# Side-chain substitutions in a minibinder against a UPF0033 domain protein

The target was the UPF0033 domain-containing protein from a Candidatus Bathyarchaeota archaeon.

Target sequence: MTSQDENSRLTKLEDGLYSIDVTGLVCPYPQLLAQGALEDLSSDDVLEVVLDNPPSVKDIPEALEKRGYNTEVAPFDGTEWKIVVRKKFDETNVP

Starting binder sequence: PSLAERKRVRKYVNILGEILEDFVEMNPYDIERAQGYISGTVDFLVELLSDERKKEKLYRLRREAMENPNPDNLEKWLKDFLRRTRRILFN

Modelled complex:
């Protein structure tokens, strides 16, 4: 329990690109930790969410798309998936 | 509790509220999954807290949800759970 939070699972891959490993977790933890990580990142950062929970492969993109993110889902390393999360452009600020 | 603890608790209870609201919108009759989400919510929040009395109150709230699983209105039940959780955490 000492490394429970998203920071213990979060890895900086390069400037502006992060990965969070939520494999082995059950609902609501995969979504909770992914959203927690996104709140700590800059709006220009990209987050890769690595997961092995099939219901979350659908649920996380749906929840994040509602909240202003674009998501792309791909198979990753056998029985896992990667969700790539980017902040959407805010069309309300276009003159 | 420390400022850092209060900020983390506020951050995550707000995210959990959003998750539960999304869940009930998509699954208005799945009491069993709702109970799982409540249990996970309590387990997560307890690990953030230093106050043993708040932990004990959250465990009682979880026990109530597990022992009385058949609300007539799942949305109301989850909203009541969130309201009571926030009351425990912040009052």
């Amino acid at each position: 329990m000492t490394s429970q939070d998203e920071n213990s699972r979060l890895t900086k891959l390069e400037d502006g690109l992060y990965s969070i490993d939520v494999t082995g977790l059950v609902c609501p933890y995969p979504q909770l930790l992914a959203q927690g990580a996104l709140e700590d990142l800059s709006s220009d950062d990209v987050l890769e969410v690595v997961l092995d929970n099939p219901p979350s492969v659908k649920d996380i993109p749906e929840a994040l798309e509602k909240r202003g993110y674009n998501t792309e889902v791909a198979p990753f390393d056998g029985t896992e998936w990667k969700i790539v999360v980017r902040k959407k452009f805010d069309e309300t600020n276009v003159p | 509790p420390s400022l850092a603890e209060r900020k983390r608790v506020r951050k995550y209870v707000n995210i959990l509220g959003e998750i539960l609201e999304d869940f009930v919108e998509m699954n208005p009759y799945d009491i069993e999954r709702a109970q799982g989400y409540i249990s996970g919510t309590v387990d997560f929040l307890v690990e953030l807290l230093s106050d043993e009395r708040k932990k004990e109150k959250l465990y009682r709230l979880r026990r109530e949800a597990m022992e009385n699983p058949n609300p007539d209105n799942l949305e109301k039940w989850l909203k009541d759970f969130l309201r009571r959780t926030r009351r425990i955490l912040f009052n």

All structures and outcomes described here came from computation rather than measurement.

Step 1. Y12R/F44L/E47W probably impaired binding severely, judging by the prediction. In the binder's first helix, Y12 had hydrogen-bonded to target E6 and rested against L32 and G36. Arginine formed a salt bridge with E6 but left G36. In the second helix, leucine kept the packing of F44 against target Y29 and L32 but lost a backbone hydrogen bond to Y29, while W47 only grazed the target's N-terminus. Aromatic rings may cover this surface better. The starting design remained the incumbent, the best so far.

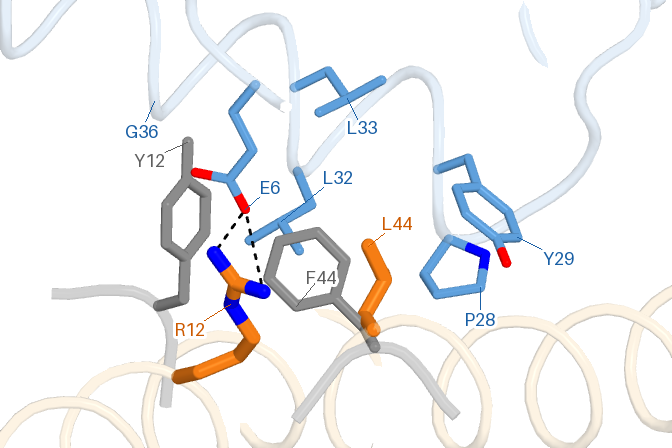
F44L and Y12R near target E6, Y29, L32 and G36, with old side chains in gray, new ones in orange and target residues in blue. These views use one predicted model apiece and draw its polar contacts as dashes; the discussion ignores those that don't recur across predictions.

Step 2. Y12F/E18W/D43Y weakened predicted binding. Lacking a hydroxyl, F12 still packed against the target but could not hydrogen-bond to its E6. In the first helix, E18 had made a hydrogen bond to target Q35 and a salt bridge with R67, whereas tryptophan merely leaned on R67. Binder position 43 stayed marginal, so the lost polar contacts were the likelier cause.

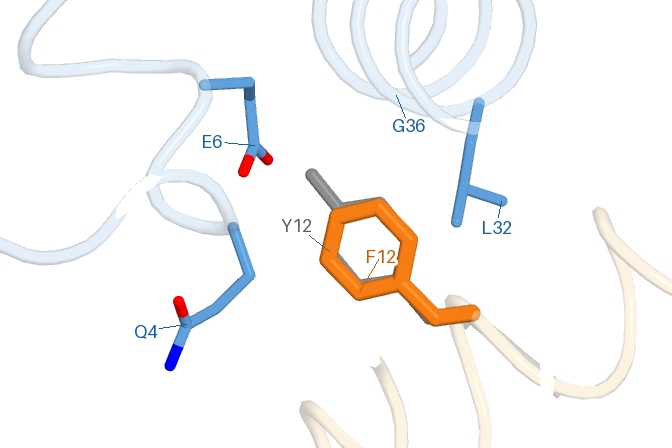
Y12F beside target E6, L32 and G36.

Step 3. Consider L16Y/I19F/E47R. Relative to the incumbent, predicted affinity was greatly lowered. L16 and I19, in the first helix, had both met target L32, and I19 also reached P28 and Q31. Binder E47 had no stable partner. The variant could not be placed reliably, so crowding by the larger rings was only a plausible explanation.

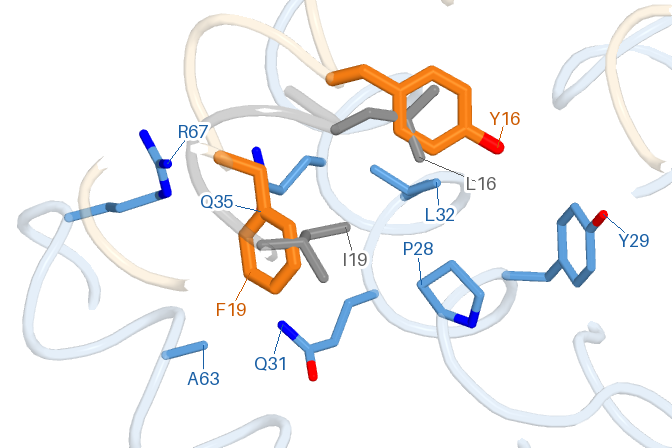
I19F and L16Y with target P28, Y29, Q31 and L32.

Step 4. Incorporating D22E/Y37F/E47W reduced the expected affinity. From the first helix, D22 had formed salt bridges with both K66 and R67 of the target. The longer glutamate kept R67 and hydrogen-bonded to Q31, but lost K66. In the second helix, F37 retained target P28 and lost C27. New packing of W47 against target Q4 and D5 apparently did not compensate.

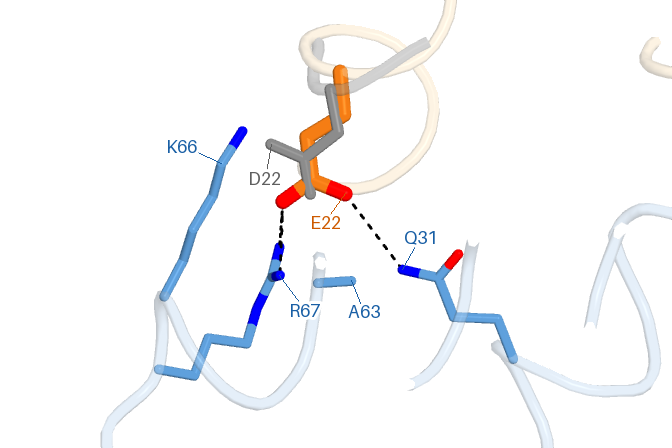
D22E among target Q31, A63, K66 and R67.

Step 5. R87K probably made no difference to modelled binding. This fourth-helix position kept its positive charge, and neither side chain had a lasting contact with the target. The substitution was not kept.

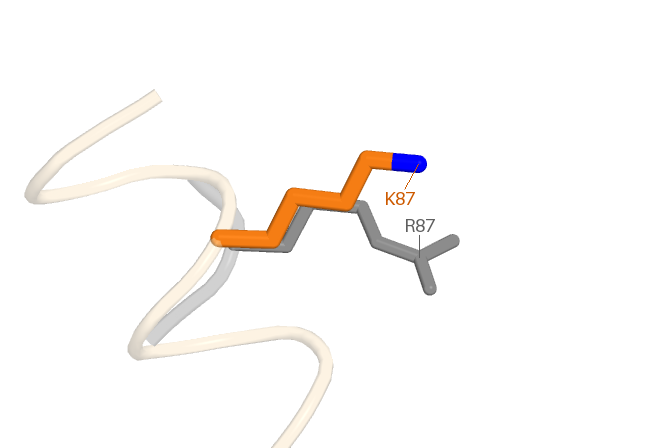
R87K, with no target residue near enough to be drawn.

Step 6. K11Y/E18N/D43S sharply weakened predicted binding. In the first helix, K11 had paired with target E6 and D40, hydrogen-bonded to the backbone of G36, and lain against G36 and E39. No dependable model of the new complex emerged, but neutral residues could not have reproduced the salt bridges of binder K11 or E18, which suggested a loss of charge complementarity.

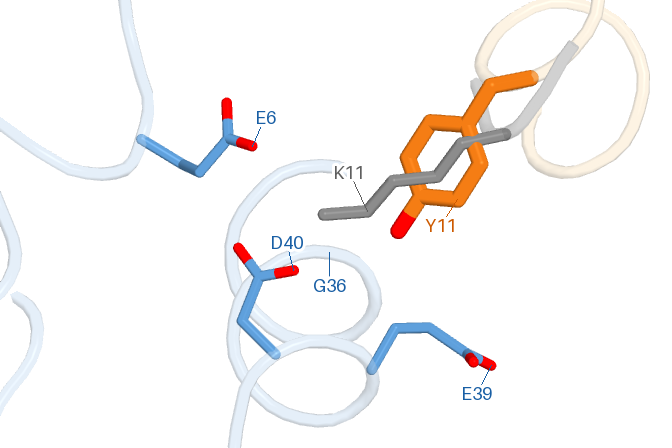
K11Y beside target E6, G36, E39 and D40.

Step 7. Consider I15N/I19Q/D43M. Computed affinity fell far below that of the incumbent. I15, in the first helix, had lain against target L32, Q35 and E39, one turn from binder I19. The variant's placement was uncertain. Amides are costly to bury without hydrogen-bond partners, so replacing both isoleucines may have spoiled the nonpolar patch over target L32.

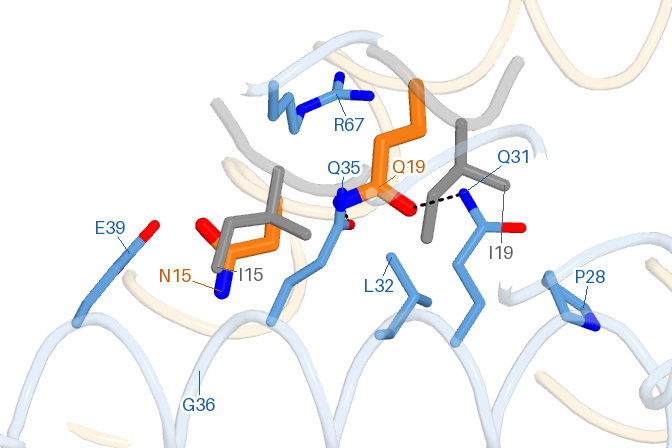
I19Q and I15N facing target P28, Q31, L32, Q35 and E39.

Step 8. Incorporating R8D/K11H/E47M greatly reduced predicted affinity. R8, in the first helix, had formed a salt bridge with target E6, whereas aspartate found no partner. H11 exchanged the lysine's network for a hydrogen bond to target E39, and binder Y12 and I15 also lost contacts, although M47 reached target M1. Removing positive charge opposite an acidic surface likely loosened this end of the helix.

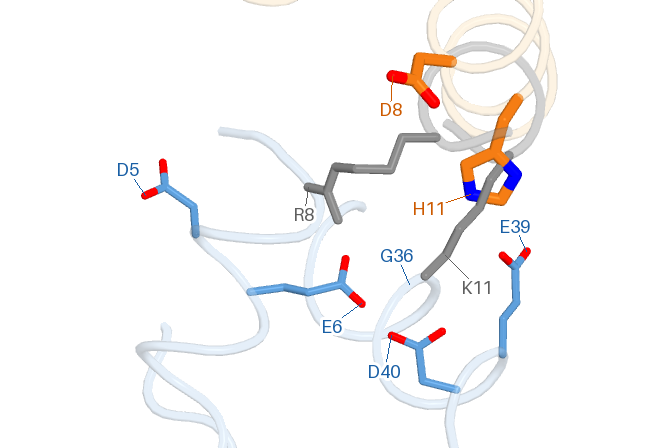
K11H and R8D near target D5, E6, E39 and D40.

Step 9. I19V probably improved binding, according to the prediction. Valine, one carbon smaller, stayed against target P28 and Q31 but no longer reached L32, and binder D22 gained a hydrogen bond to Q31. A compact nonpolar residue may have let the helix settle more favorably. This variant became the incumbent.

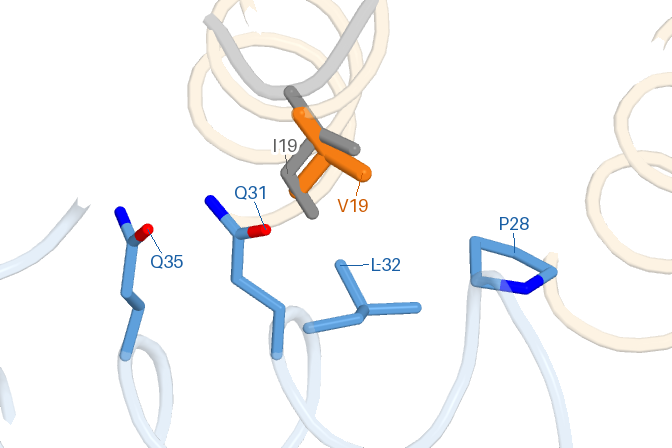
I19V with target P28, Q31, L32 and Q35.

Step 10. V19R/D22E/L48R severely weakened modelled binding, leaving no trustworthy arrangement of the complex. Arginine put a long, charged chain where valine had fitted against target P28 and Q31, a likely mismatch. However, glutamate may also have disturbed the salt bridges of binder D22, and replacing L48, which had no regular target contact, may have strained the binder's own fold.

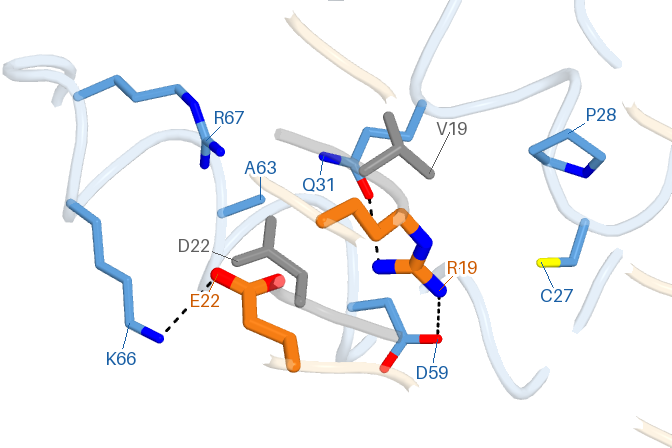
V19R and D22E near target P28, Q31, K66 and R67.

Step 11. Consider N27Y. Relative to the incumbent, predicted affinity was neither clearly raised nor lowered. The asparagine, in a binder loop, had not engaged the target, whereas tyrosine packed against target D59 and hydrogen-bonded to it. Meanwhile binder G40 lost a backbone hydrogen bond to target Y29, perhaps offsetting the gain. The incumbent was unchanged.

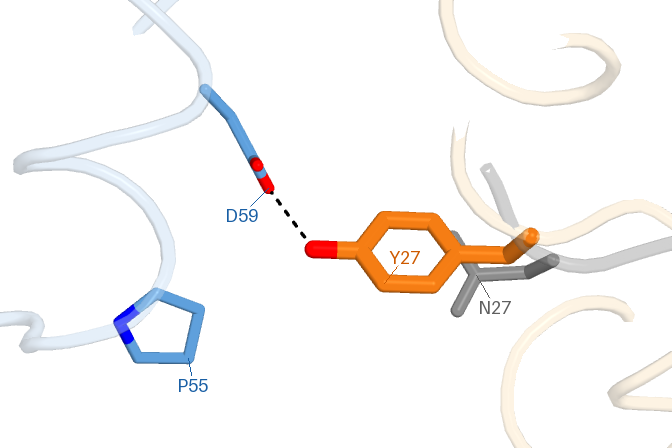
N27Y beside target P55 and D59.

Step 12. Incorporating E18N/D22Y/L48S reduced the expected affinity by a wide margin. N18 only brushed target Q35 and R67, which glutamate had bonded to. Y22 spread across target D59, E62, A63 and K66 and hydrogen-bonded to K66, but the aspartate's salt bridges were gone. S48 stayed out of the interface. Broader packing seemed a poor exchange for acidic groups facing this basic patch.

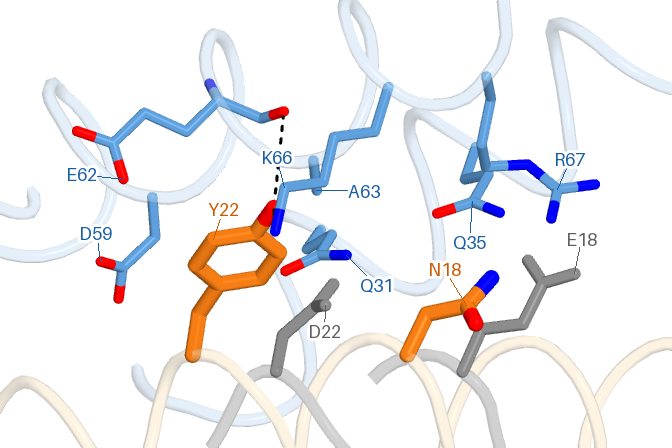
D22Y and E18N with target Q35, D59, E62, A63, K66 and R67.

Step 13. R8F/Y12Q/I15L probably impaired binding, as modelled. F8 touched target T2 instead of pairing with E6, and Q12 scarcely reached target L32. L15 held on to L32 but lost target Q35 and E39, suggesting that shape mattered as well as hydrophobicity. Binder K11 also lost its hold on target G36. No one substitution could be blamed.

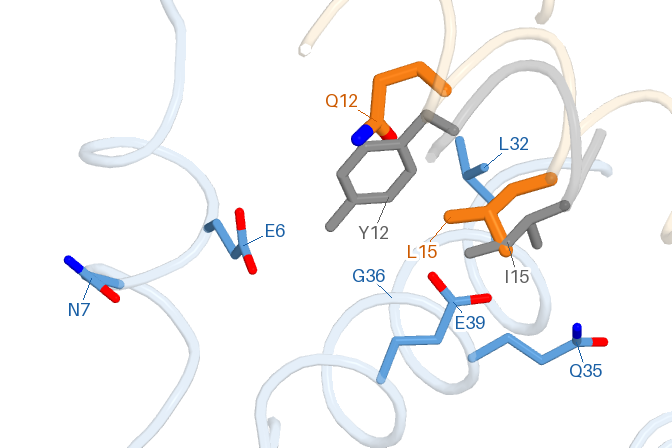
I15L and Y12Q near target L32, Q35, G36 and E39.

Step 14. N27Y/K57R/L74I improved predicted binding. Y27 again packed against and hydrogen-bonded to target D59, while R57 and I74, in the binder's third and fourth helices, made no persistent target contact. Because N27Y alone had been about neutral, the new contacts did not by themselves explain the gain. All three substitutions joined I19V in the incumbent.

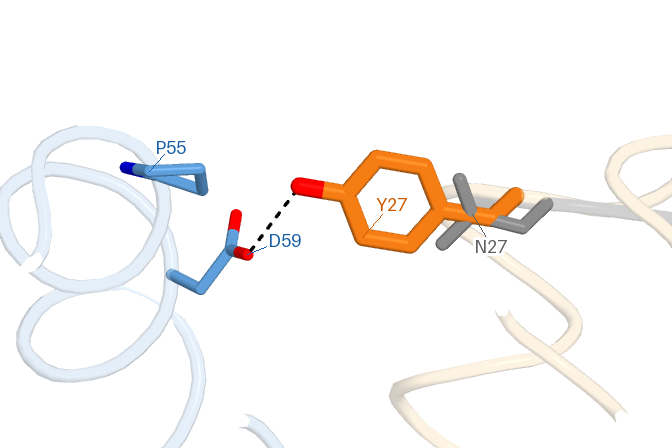
N27Y with target P55 and D59.

Step 15. Consider K11F/Y27W/D43G. Against the incumbent, computed affinity was much lower. F11 lay on target Q35 and E39 but could not make the lysine's salt bridges, and W27 moved from target D59 to P55. G43 remained peripheral, and binder E18 and D22 lost hydrogen bonds. As in steps 6 and 8, removing the charge of K11 was a likely contributor.

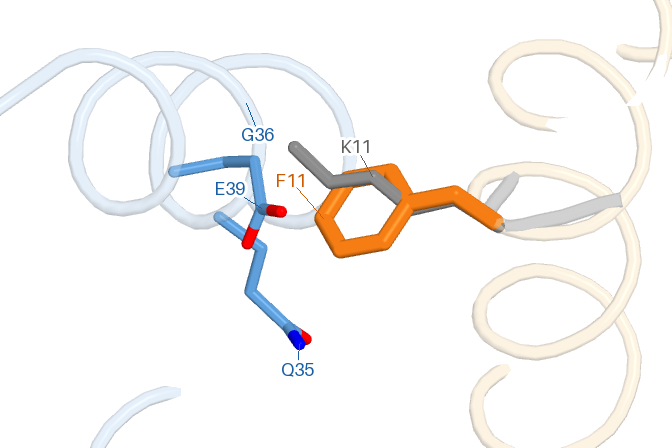
K11F near target Q35, G36 and E39, with the old binder laid onto the new pose.

Step 16. Incorporating F23L/R33A/T41G boosted predicted affinity. F23, in the first helix, had touched target C27, whereas leucine had no steady partner. In the second helix, A33 gave up a glancing contact with target P55, and G41, like the threonine, only skimmed P28. Nearby packing shifted, with binder V19 moving from target P28 to L32. Smaller side chains may have let the helices reseat, but the contacts gave no clear explanation. All three substitutions were kept.

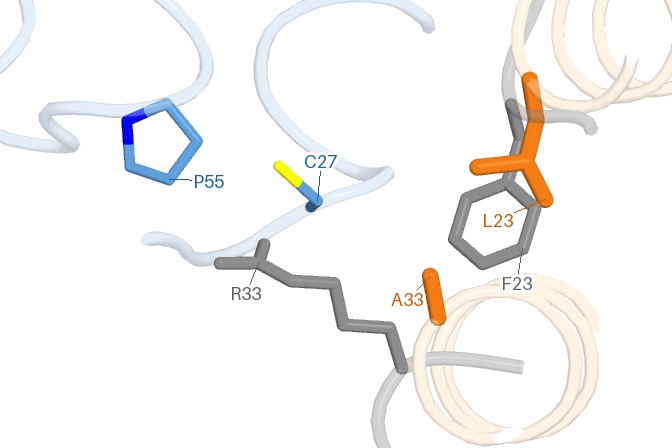
F23L and R33A near target C27 and P55.

The best design overall was that of step 16, which carried I19V/F23L/N27Y/R33A/T41G/K57R/L74I. It was predicted to bind far better than the start, and its interface was modelled with confidence.

Final binder sequence: PSLAERKRVRKYVNILGEVLEDLVEMYPYDIEAAQGYISGGVDFLVELLSDERKKERLYRLRREAMENPNPDNIEKWLKDFLRRTRRILFN

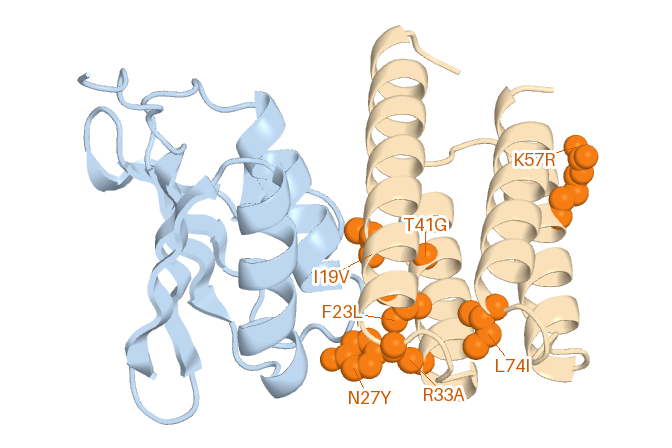
The whole final complex, with the target in pale blue, the binder in pale orange and side chains that differ from the start as orange spheres.

The predictions favored a binder whose first helix was positive at one end, nonpolar in the middle and negative at the other. At the positive end, binder R8 and K11 paired with target E6 and D40, and the tyrosine at 12 hydrogen-bonded to E6. In the middle, binder I15, L16 and a compact V19 covered target L32. At the negative end, binder E18, D22 and E25 met target K66 and R67. Aromatic residues completed the interface, with binder Y27 on target D59, Y37 on target C27 and P28, and F44 on target Y29, L32 and L33. Smaller residues at binder positions 23, 33 and 41 were favored as a group.

The predictions disfavored variants that removed the charges at binder positions 8, 11, 18 or 22, lengthened D22, replaced Y12 or I15, or put bulky or polar residues at 19. Those changes were tested only in combination, so their individual costs remained inferences.